# Editing a minibinder against a mitochondrial glycoprotein domain-containing protein

The target was a mitochondrial glycoprotein domain-containing protein from Poaceae.

Target sequence, possibly a single domain: DHPNDFTELGFEEPTPEDFPFEMVDEDGMSVVILKRDYKDEKIEVIVSMPNVEGDPEFDEDDEGDDEDAAKDDDDEDEDGQESSLSMKVIVSKESGPNLEFTCTAFHEEITIDDMMIAEKTESDSEKFPFEGPEFTELPPNVQKGLFKFLEVRGVTLTTTNFMHDYMITKQTKEYVRWMTKLKGLVQ

Starting binder: QRNRERQRLIRRLARAFLRRVLRIMRAYERFARRAARRPKPGSGDDGDRRRREAAPRPRRSRRFRRILELLRMLFKLFIELLEILRR

Modelled complex:
Amino acid sequence: DHPNDFTELGFEEPTPEDFPFEMVDEDGMSVVILKRDYKDEKIEVIVSMPNVEGDPEFDEDDEGDDEDAAKDDDDEDEDGQESSLSMKVIVSKESGPNLEFTCTAFHEEITIDDMMIAEKTESDSEKFPFEGPEFTELPPNVQKGLFKFLEVRGVTLTTTNFMHDYMITKQTKEYVRWMTKLKGLVQ
Amino acid sequence: QRNRERQRLIRRLARAFLRRVLRIMRAYERFARRAARRPKPGSGDDGDRRRREAAPRPRRSRRFRRILELLRMLFKLFIELLEILRR
């Protein structure tokens, strides 16, 4: 009875002012791609659906009344499956290898889960490249520098918190779209 | 036999739908709750900058209404699908 509301609701979420990326969001895709230029770099952030799709809590609602509840509340208040946003950030220049980060965005923090250097050639998949150290093994000043590196390129909590809300909405719209297709197939 | 298989399918779909609705509501509630949380006194250097970047937005009720509309559409579609599968 209100066919126009869906289109307006899903279509109308404005990006923040000064949003640093061009957003590429195609119906039916499970990711949204953010793109921008920064100096001589092209930055691409591939944003996945939020991480609330874990095992169903349907059967687990009852388990939280145990002994561990005496622990101190902090964990239970915040970490009862905190929603997070997985992202891959690709920084590329015209020539040379790409720098890729795997990140997770929480409401108050972005973590760098992995960092790698990827060659542009087709033979990257054939190589056994030397893997660099884990991000957490890097000296703290280097870690801080890499967080700043991402921040000046637009990967900030402001951006990721907006994207988190955006992706919850997109996930729901994609479920509606998928159910509509299923209905048509079984009619 | 065929009726029993349809009932099993219907129950499976109902459970899957309920799980997805609950996940969406929980995801929105968890994220909205954290946006309202006060800044925490951390170490005082660099962590401070990242927390400041998470300034809250005053549009929670508008987003909530949007999510509710999408869930209403999902529920309507779910009911229609159940009717088709029932026959």
């Amino acid at each position: 009875d209100h066919p126009n509301d869906f289109t307006e609701l899903g279509f109308e979420e404005p990006t923040p002012e000064d949003f640093p990326f061009e957003m590429v969001d195609e119906d039916g895709m499970s990711v949204v791609i953010l793109k921008r230029d920064y100096k001589d770099e092209k930055i691409e952030v591939i944003v996945s659906m939020p991480n609330v799709e874990g095992d169903p809590e349907f059967d687990e609602d009852d388990e939280g009344d145990d002994e561990d509840a005496a622990k101190d509340d902090d964990d239970e208040d915040e970490d009862g499956q905190e929603s997070s946003l997985s992202m891959k950030v690709i920084v590329s220049k015209e020539s040379g290898p790409n720098l890729e980060f795997t990140c997770t965005a929480f409401h108050e923090e972005i973590t760098i889960d992995d960092m790698m250097i990827a060659e542009k050639t087709e033979s990257d998949s054939e190589k056994f490249p030397f893997e660099g150290p884990e991000f957490t093994e890097l000296p703290p000043n280097v870690q801080k520098g890499l967080f700043k590196f991402l921040e000046v390129r637009g990967v900030t909590l402001t951006t990721t918190n907006f994207m988190h809300d955006y992706m919850i909405t997109k996930q729901t719209k994609e479920y509606v779209r998928w159910m509509t297709k299923l209905k048509g197939l079984v009619q | 036999q065929r009726n029993r298989e349809r009932q099993r399918l219907i129950r499976r779909l109902a459970r899957a739908f309920l799980r997805r609705v609950l996940r969406i509501m929980r995801a929105y509630e968890r994220f909205a709750r954290r946006a309202a949380r006060r800044p925490k006194p951390g170490s005082g250097d660099d962590g401070d900058r990242r927390r400041r970047e998470a300034a809250p937005r005053p549009r929670r009720s508008r987003r909530f209404r949007r999510i509710l509309e999408l869930l209403r559409m999902l529920f309507k579609l779910f009911i229609e699908l159940l009717e088709i599968l029932r026959r």

Every structure and binding change described here was predicted by computer, not measured.

## Helix 1 and the target's loops

The first mutant carried A27L, in the binder's first helix. The starting design had no reliable placement on the target, so A27 had no assignable contacts. The mutant ranked higher and became the parent, the best design so far and the basis for further edits. L27 rested against target P50, N51 and V52, suggesting that leucine reached a partly nonpolar loop surface that alanine was too short to cover.

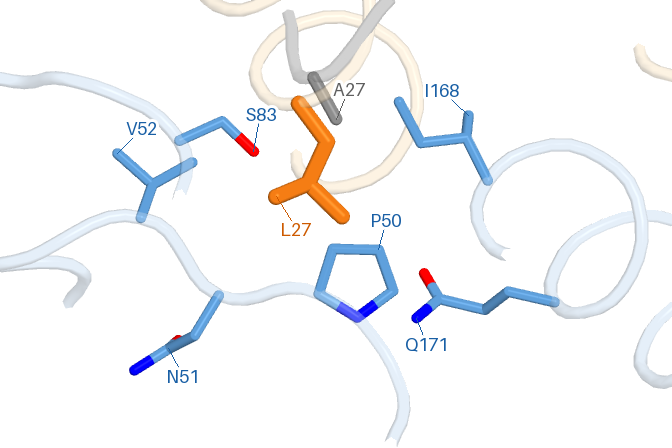
A27L, with the old side chain gray, the new one orange and target residues, including P50, N51 and V52, blue. Here and below, any dashes link polar atoms that lie close in one sampled model; the discussion ignores those that don't recur across predictions.

Y28F removed the hydroxyl from a tyrosine that only grazed target I168. It came out behind in the prediction and was dropped. The mutant could not be placed with confidence, and so faint a contact does not explain why the hydroxyl mattered.

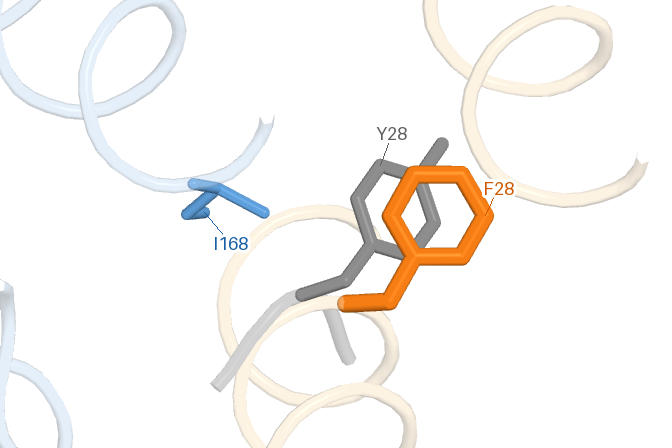
Y28F beside target I168.

Binder R26 lay against target V52 and formed a salt bridge with target D55. R26M ranked about level with the parent, which was retained. Methionine kept the V52 contact but lost the bridge, and binder F17 slipped off target Y175. Neither loss seemed costly.

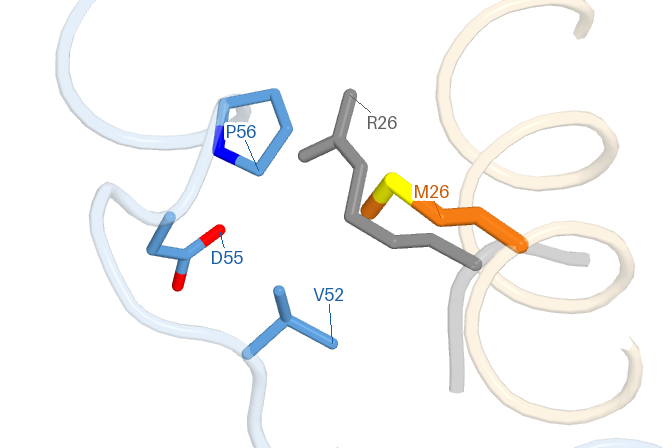
R26M with target V52, D55 and P56.

R15I replaced an arginine that leaned on target D61. The ranking hardly moved, and the edit was not kept. Isoleucine found no lasting partner, so the D61 contact probably contributed little.

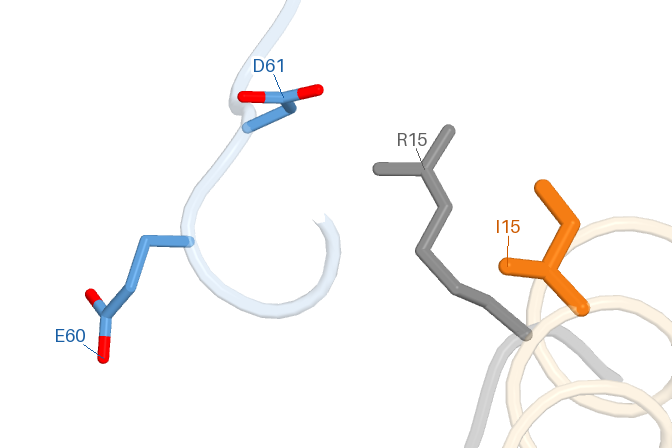
R15I near target E60 and D61.

## Along the two helices

In helix 2, L85Y put an aromatic ring in place of a leucine with no consistent target contact. This mutant ranked far lower and was discarded. Its position on the target became uncertain. The contacts offer no explanation, though tyrosine may have disturbed the binder's own packing.

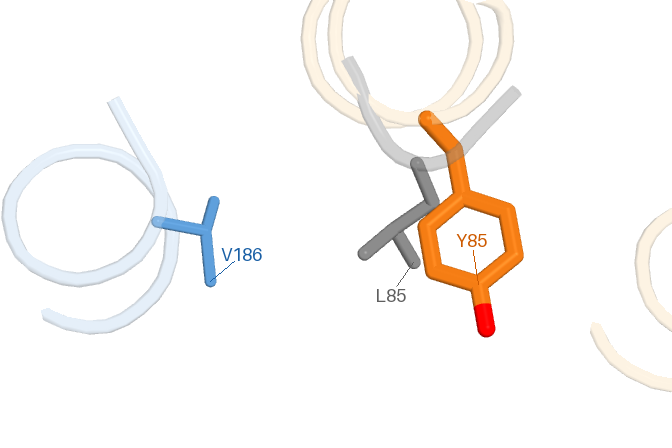
L85Y near target V186.

M73Q made a polar residue of a methionine nestled against target F6, L9 and F11. It came out roughly even, leaving the parent in place. Q73 merely brushed target V176, and binder F17 and L70 lost target Y175 and F6, respectively. However, binder I24 now reached target Y175 and binder L74 reached target M179, which may have compensated.

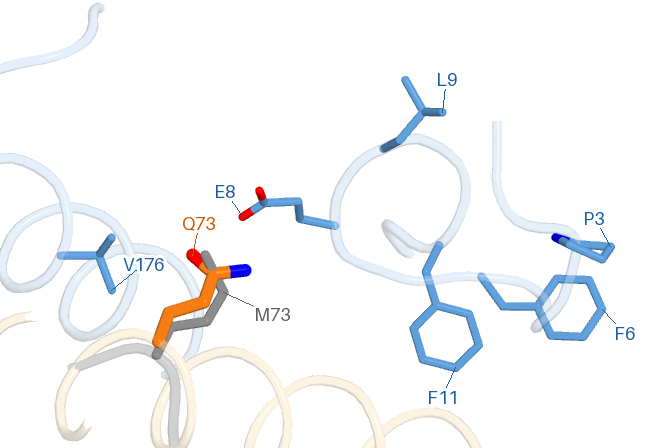
M73Q among target F6, L9, F11 and V176.

Back in helix 1, R30K swapped one positive side chain for another at a position touching target Q81. The mutant ranked much like the parent and was not adopted. Lysine met target V52 as well as Q81, and binder R26 gained a hydrogen bond to that glutamine. These extra loop contacts apparently added little.

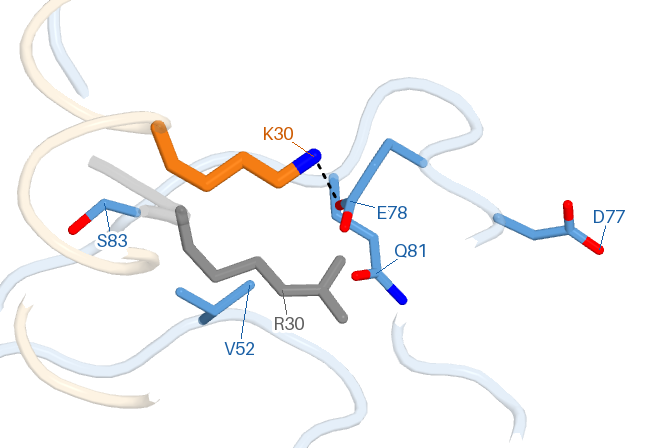
R30K with target V52, Q81 and S83.

F78V shrank a helix 2 side chain that pressed on target M179. It ranked lower, so F78 stayed. No dependable complex emerged. Valine has less reach than phenylalanine and is less comfortable in a helix, and either could have contributed.

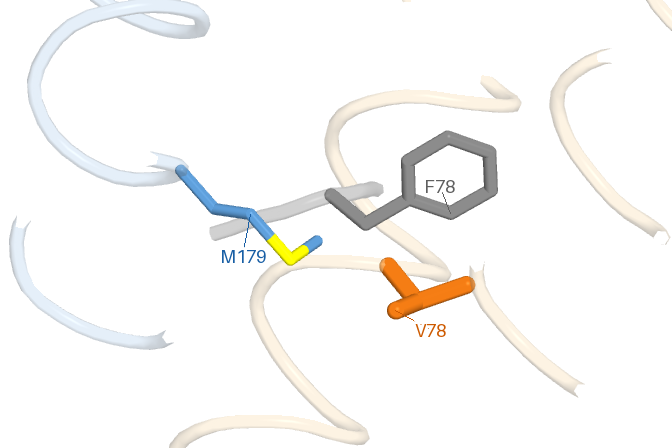
F78V beside target M179.

Binder E80 lay along target K183 and paired with its charge. E80A fell far behind in the prediction and was rejected. The binder no longer had a clear position. Alanine offers neither the charge nor the length to engage that lysine, so the pairing may have anchored this end of helix 2.

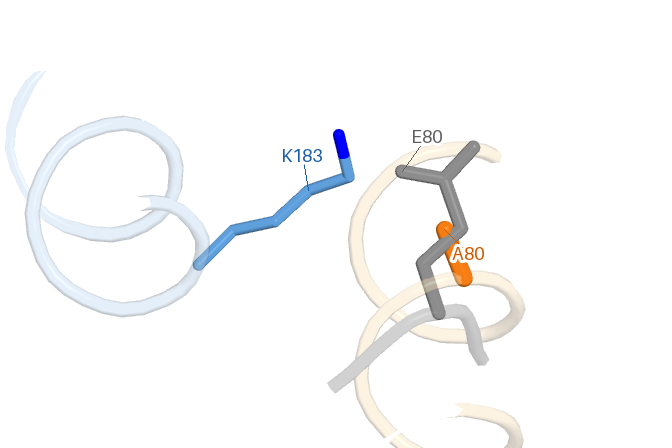
E80A opposite target K183.

R20N, I24A and L27Q arrived together in helix 1. In the parent, R20 touched target Y175, I24 touched target T172, and L27 covered target P50, N51 and V52. The combination ranked lower and was set aside, with no trustworthy placement. Each edit reduced the nonpolar surface available for packing, a plausible cause, but none can be blamed individually.

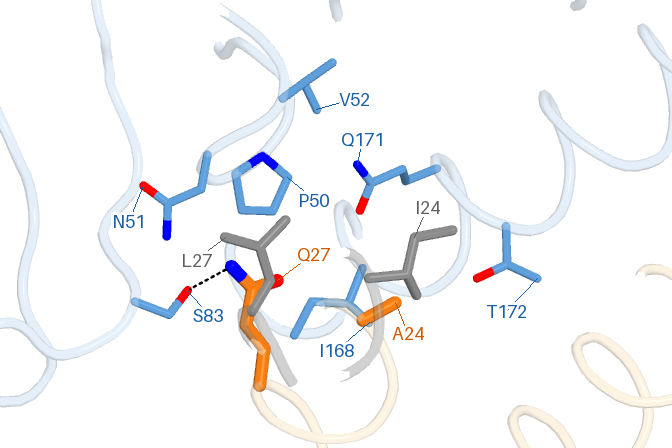
L27Q and I24A with target P50, N51, V52 and T172.

## The loop between the helices

A54L enlarged a binder loop residue that had no regular contact with the target. The prediction was essentially unchanged, and A54 stayed. Leucine also found no partner, probably because it lay too far from the target.

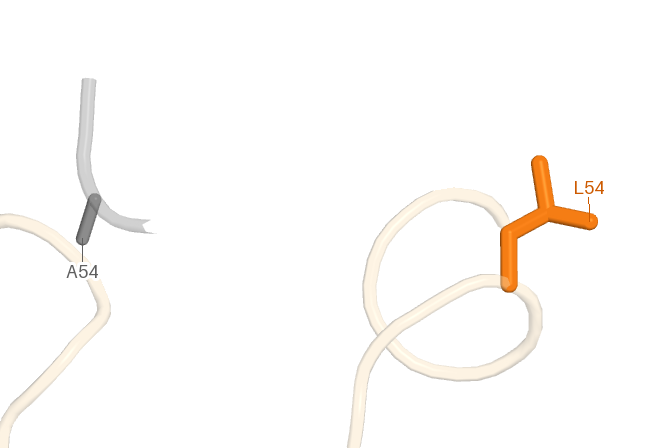
A54L, with the old binder laid onto the new pose and no target residue close enough to draw.

Its neighbor E53, likewise out of steady contact, was changed by E53F. This mutant came out neither ahead nor behind and was not kept. The ring engaged nothing on the target, suggesting that hydrophobic bulk helps little without a surface to meet.

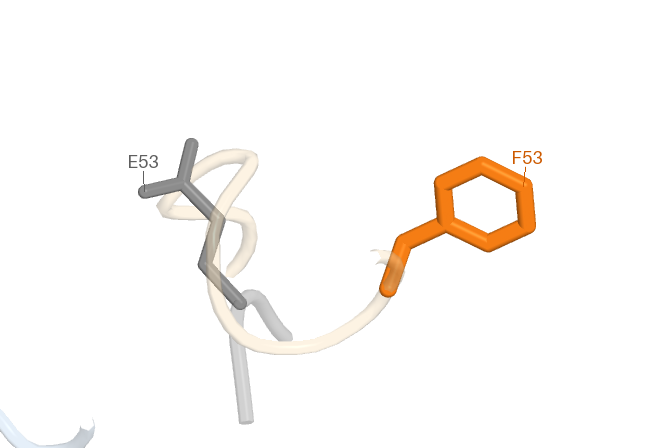
E53F, with the old binder overlaid on the new pose and no target residue within drawing range.

## Helix packing and charged edges

One mutant combined A35S, F78Y and L81G. Binder A35 had skimmed target H107, while F78 and L81 sat against target M179 and L182, respectively. It ranked far below the parent and was discarded. Its placement was unresolved. Glycine removes leucine's packing surface and tends to loosen helices, and tyrosine brings a hydroxyl to a nonpolar contact, but the edits' effects could not be separated.

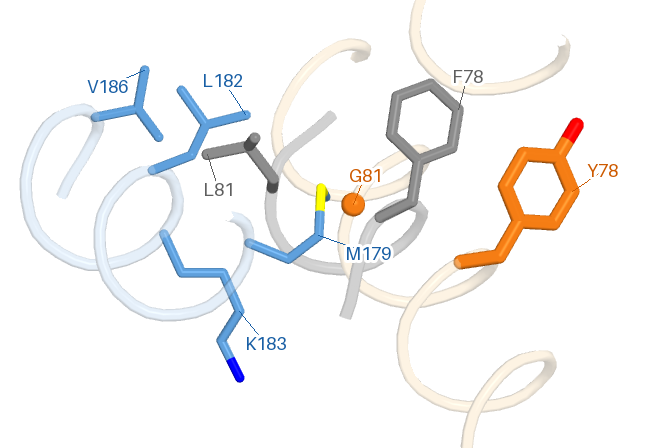
L81G and F78Y with target M179, L182, K183 and V186.

Another combined R23Y, R34K and M73G. Binder R23 had hydrogen-bonded to target N51 and formed salt bridges with target D55 and E57. R34 had paired with target E82, and M73 had covered target F6, L9 and F11. The mutant came out far behind and was dropped, lacking a credible bound arrangement. Losing R23's polar network may have hurt. So may glycine in helix 2, even though that position had tolerated glutamine.

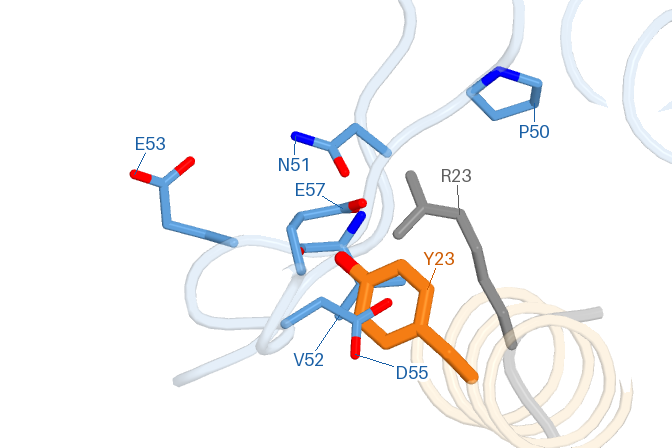
R23Y, with the mutant laid onto the parent's pose, near target N51, D55 and E57.

L77M exchanged hydrophobic residues at a position contacting target V176 and M179. The prediction put it behind the parent, so L77 remained. No reliable contacts could be read. Branched leucine perhaps fitted this patch better than the more flexible methionine.

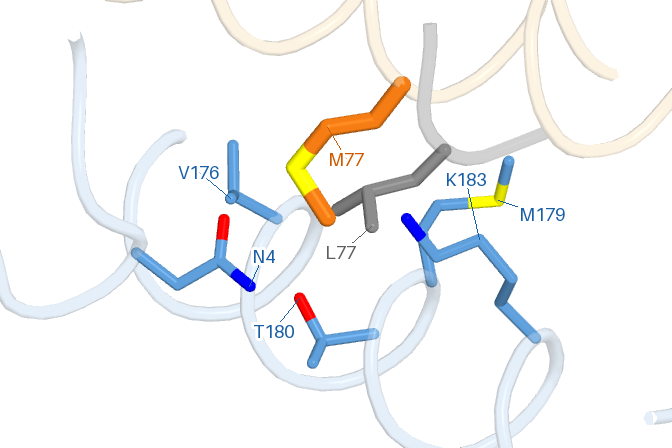
L77M with target V176, M179, T180 and K183.

## Around target D165

R30E, R63F and R66T replaced three binder arginines at once. R30 had touched target Q81, R63 had formed salt bridges with target E13 and D165, and R66 had bridged to E13 while resting on target F11. The mutant came out ahead and became the parent, carrying all three edits forward.

F63 spread across target E13, F162, D165 and Y166, T66 kept target F11, and E30 lightly touched target Q81, E82 and S83. Binder R60 gained a salt bridge to target D165, binder R26 hydrogen-bonded to the backbone of target G54, and binder F31 lost target I168. Broader packing, with R60 taking over a charge pairing, may explain the gain, although no edit was tested alone.

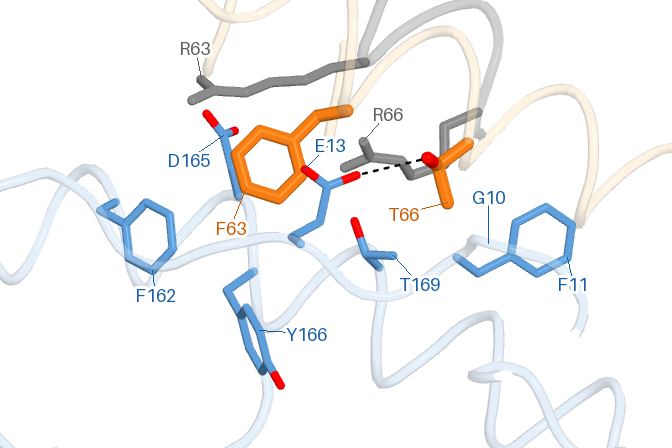
R63F and R66T with target F11, E13, F162, D165 and Y166.

F31S put a small polar residue in place of a ring lying against target H107, N161, H164 and D165. It ranked far higher and was kept. S31 hydrogen-bonded to target D165. Binder R34 gave up packing against target E82 and bonded to the backbone of target S83. Binder E30 also settled against S83, though close to the like charge of E82, while binder F63 lost target E13 and F162. Serine probably suited this polar patch better, and removing the ring may have let its neighbors settle.

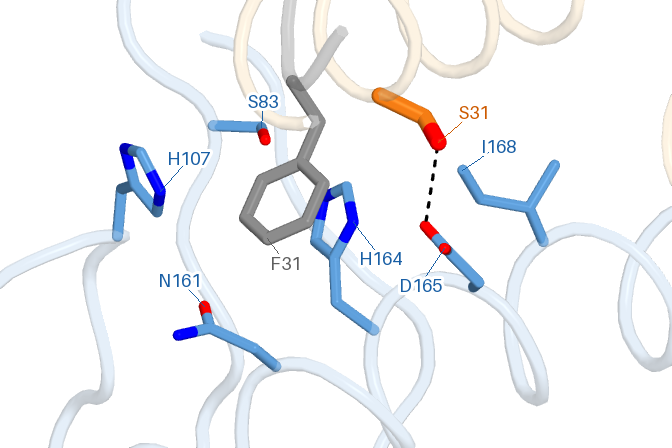
F31S with target S83, H107, N161, H164 and D165.

## The whole interface

The best design carried A27L, R30E, F31S, R63F and R66T. It ranked far above the start and had a confidently predicted interface.

Final binder: QRNRERQRLIRRLARAFLRRVLRIMRLYEESARRAARRPKPGSGDDGDRRRREAAPRPRRSRFFRTILELLRMLFKLFIELLEILRR

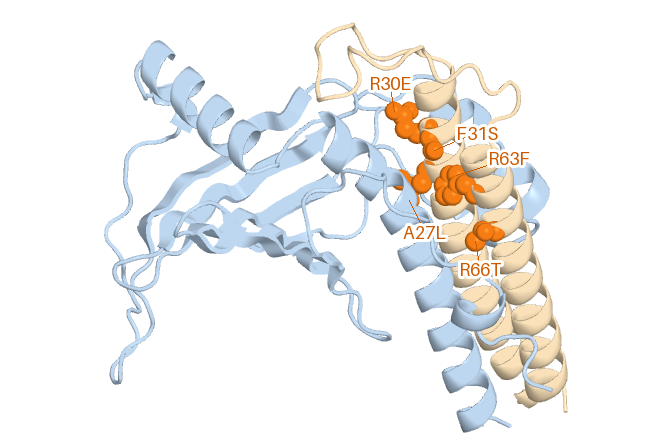
The final complex, with the target pale blue, the binder pale orange and side chains that differ from the start as orange spheres.

On helix 1, the predictions favored leucine at binder position 27, against target P50, V52 and I168, and a small hydrogen-bonding residue at 31, facing target D165. Arginines flanked these, with R23 reaching target N51 and D55 and R34 reaching target S83 and N161, though neither was tested alone.

On helix 2, they favored L77 and F78 against the target's hydrophobic V176 and M179 patch, and an acidic residue at 80 for target K183. Binder L70, L74, L81 and I84 extended that nonpolar face. E30, F63 and T66 were supported only as a group.

The predictions argued against a bulky ring at binder position 31, valine at 78, alanine at 80 and tyrosine at 85, and even against the mild-looking Y28F and L77M. Larger hydrophobic residues at loop positions 53 and 54 brought no predicted benefit.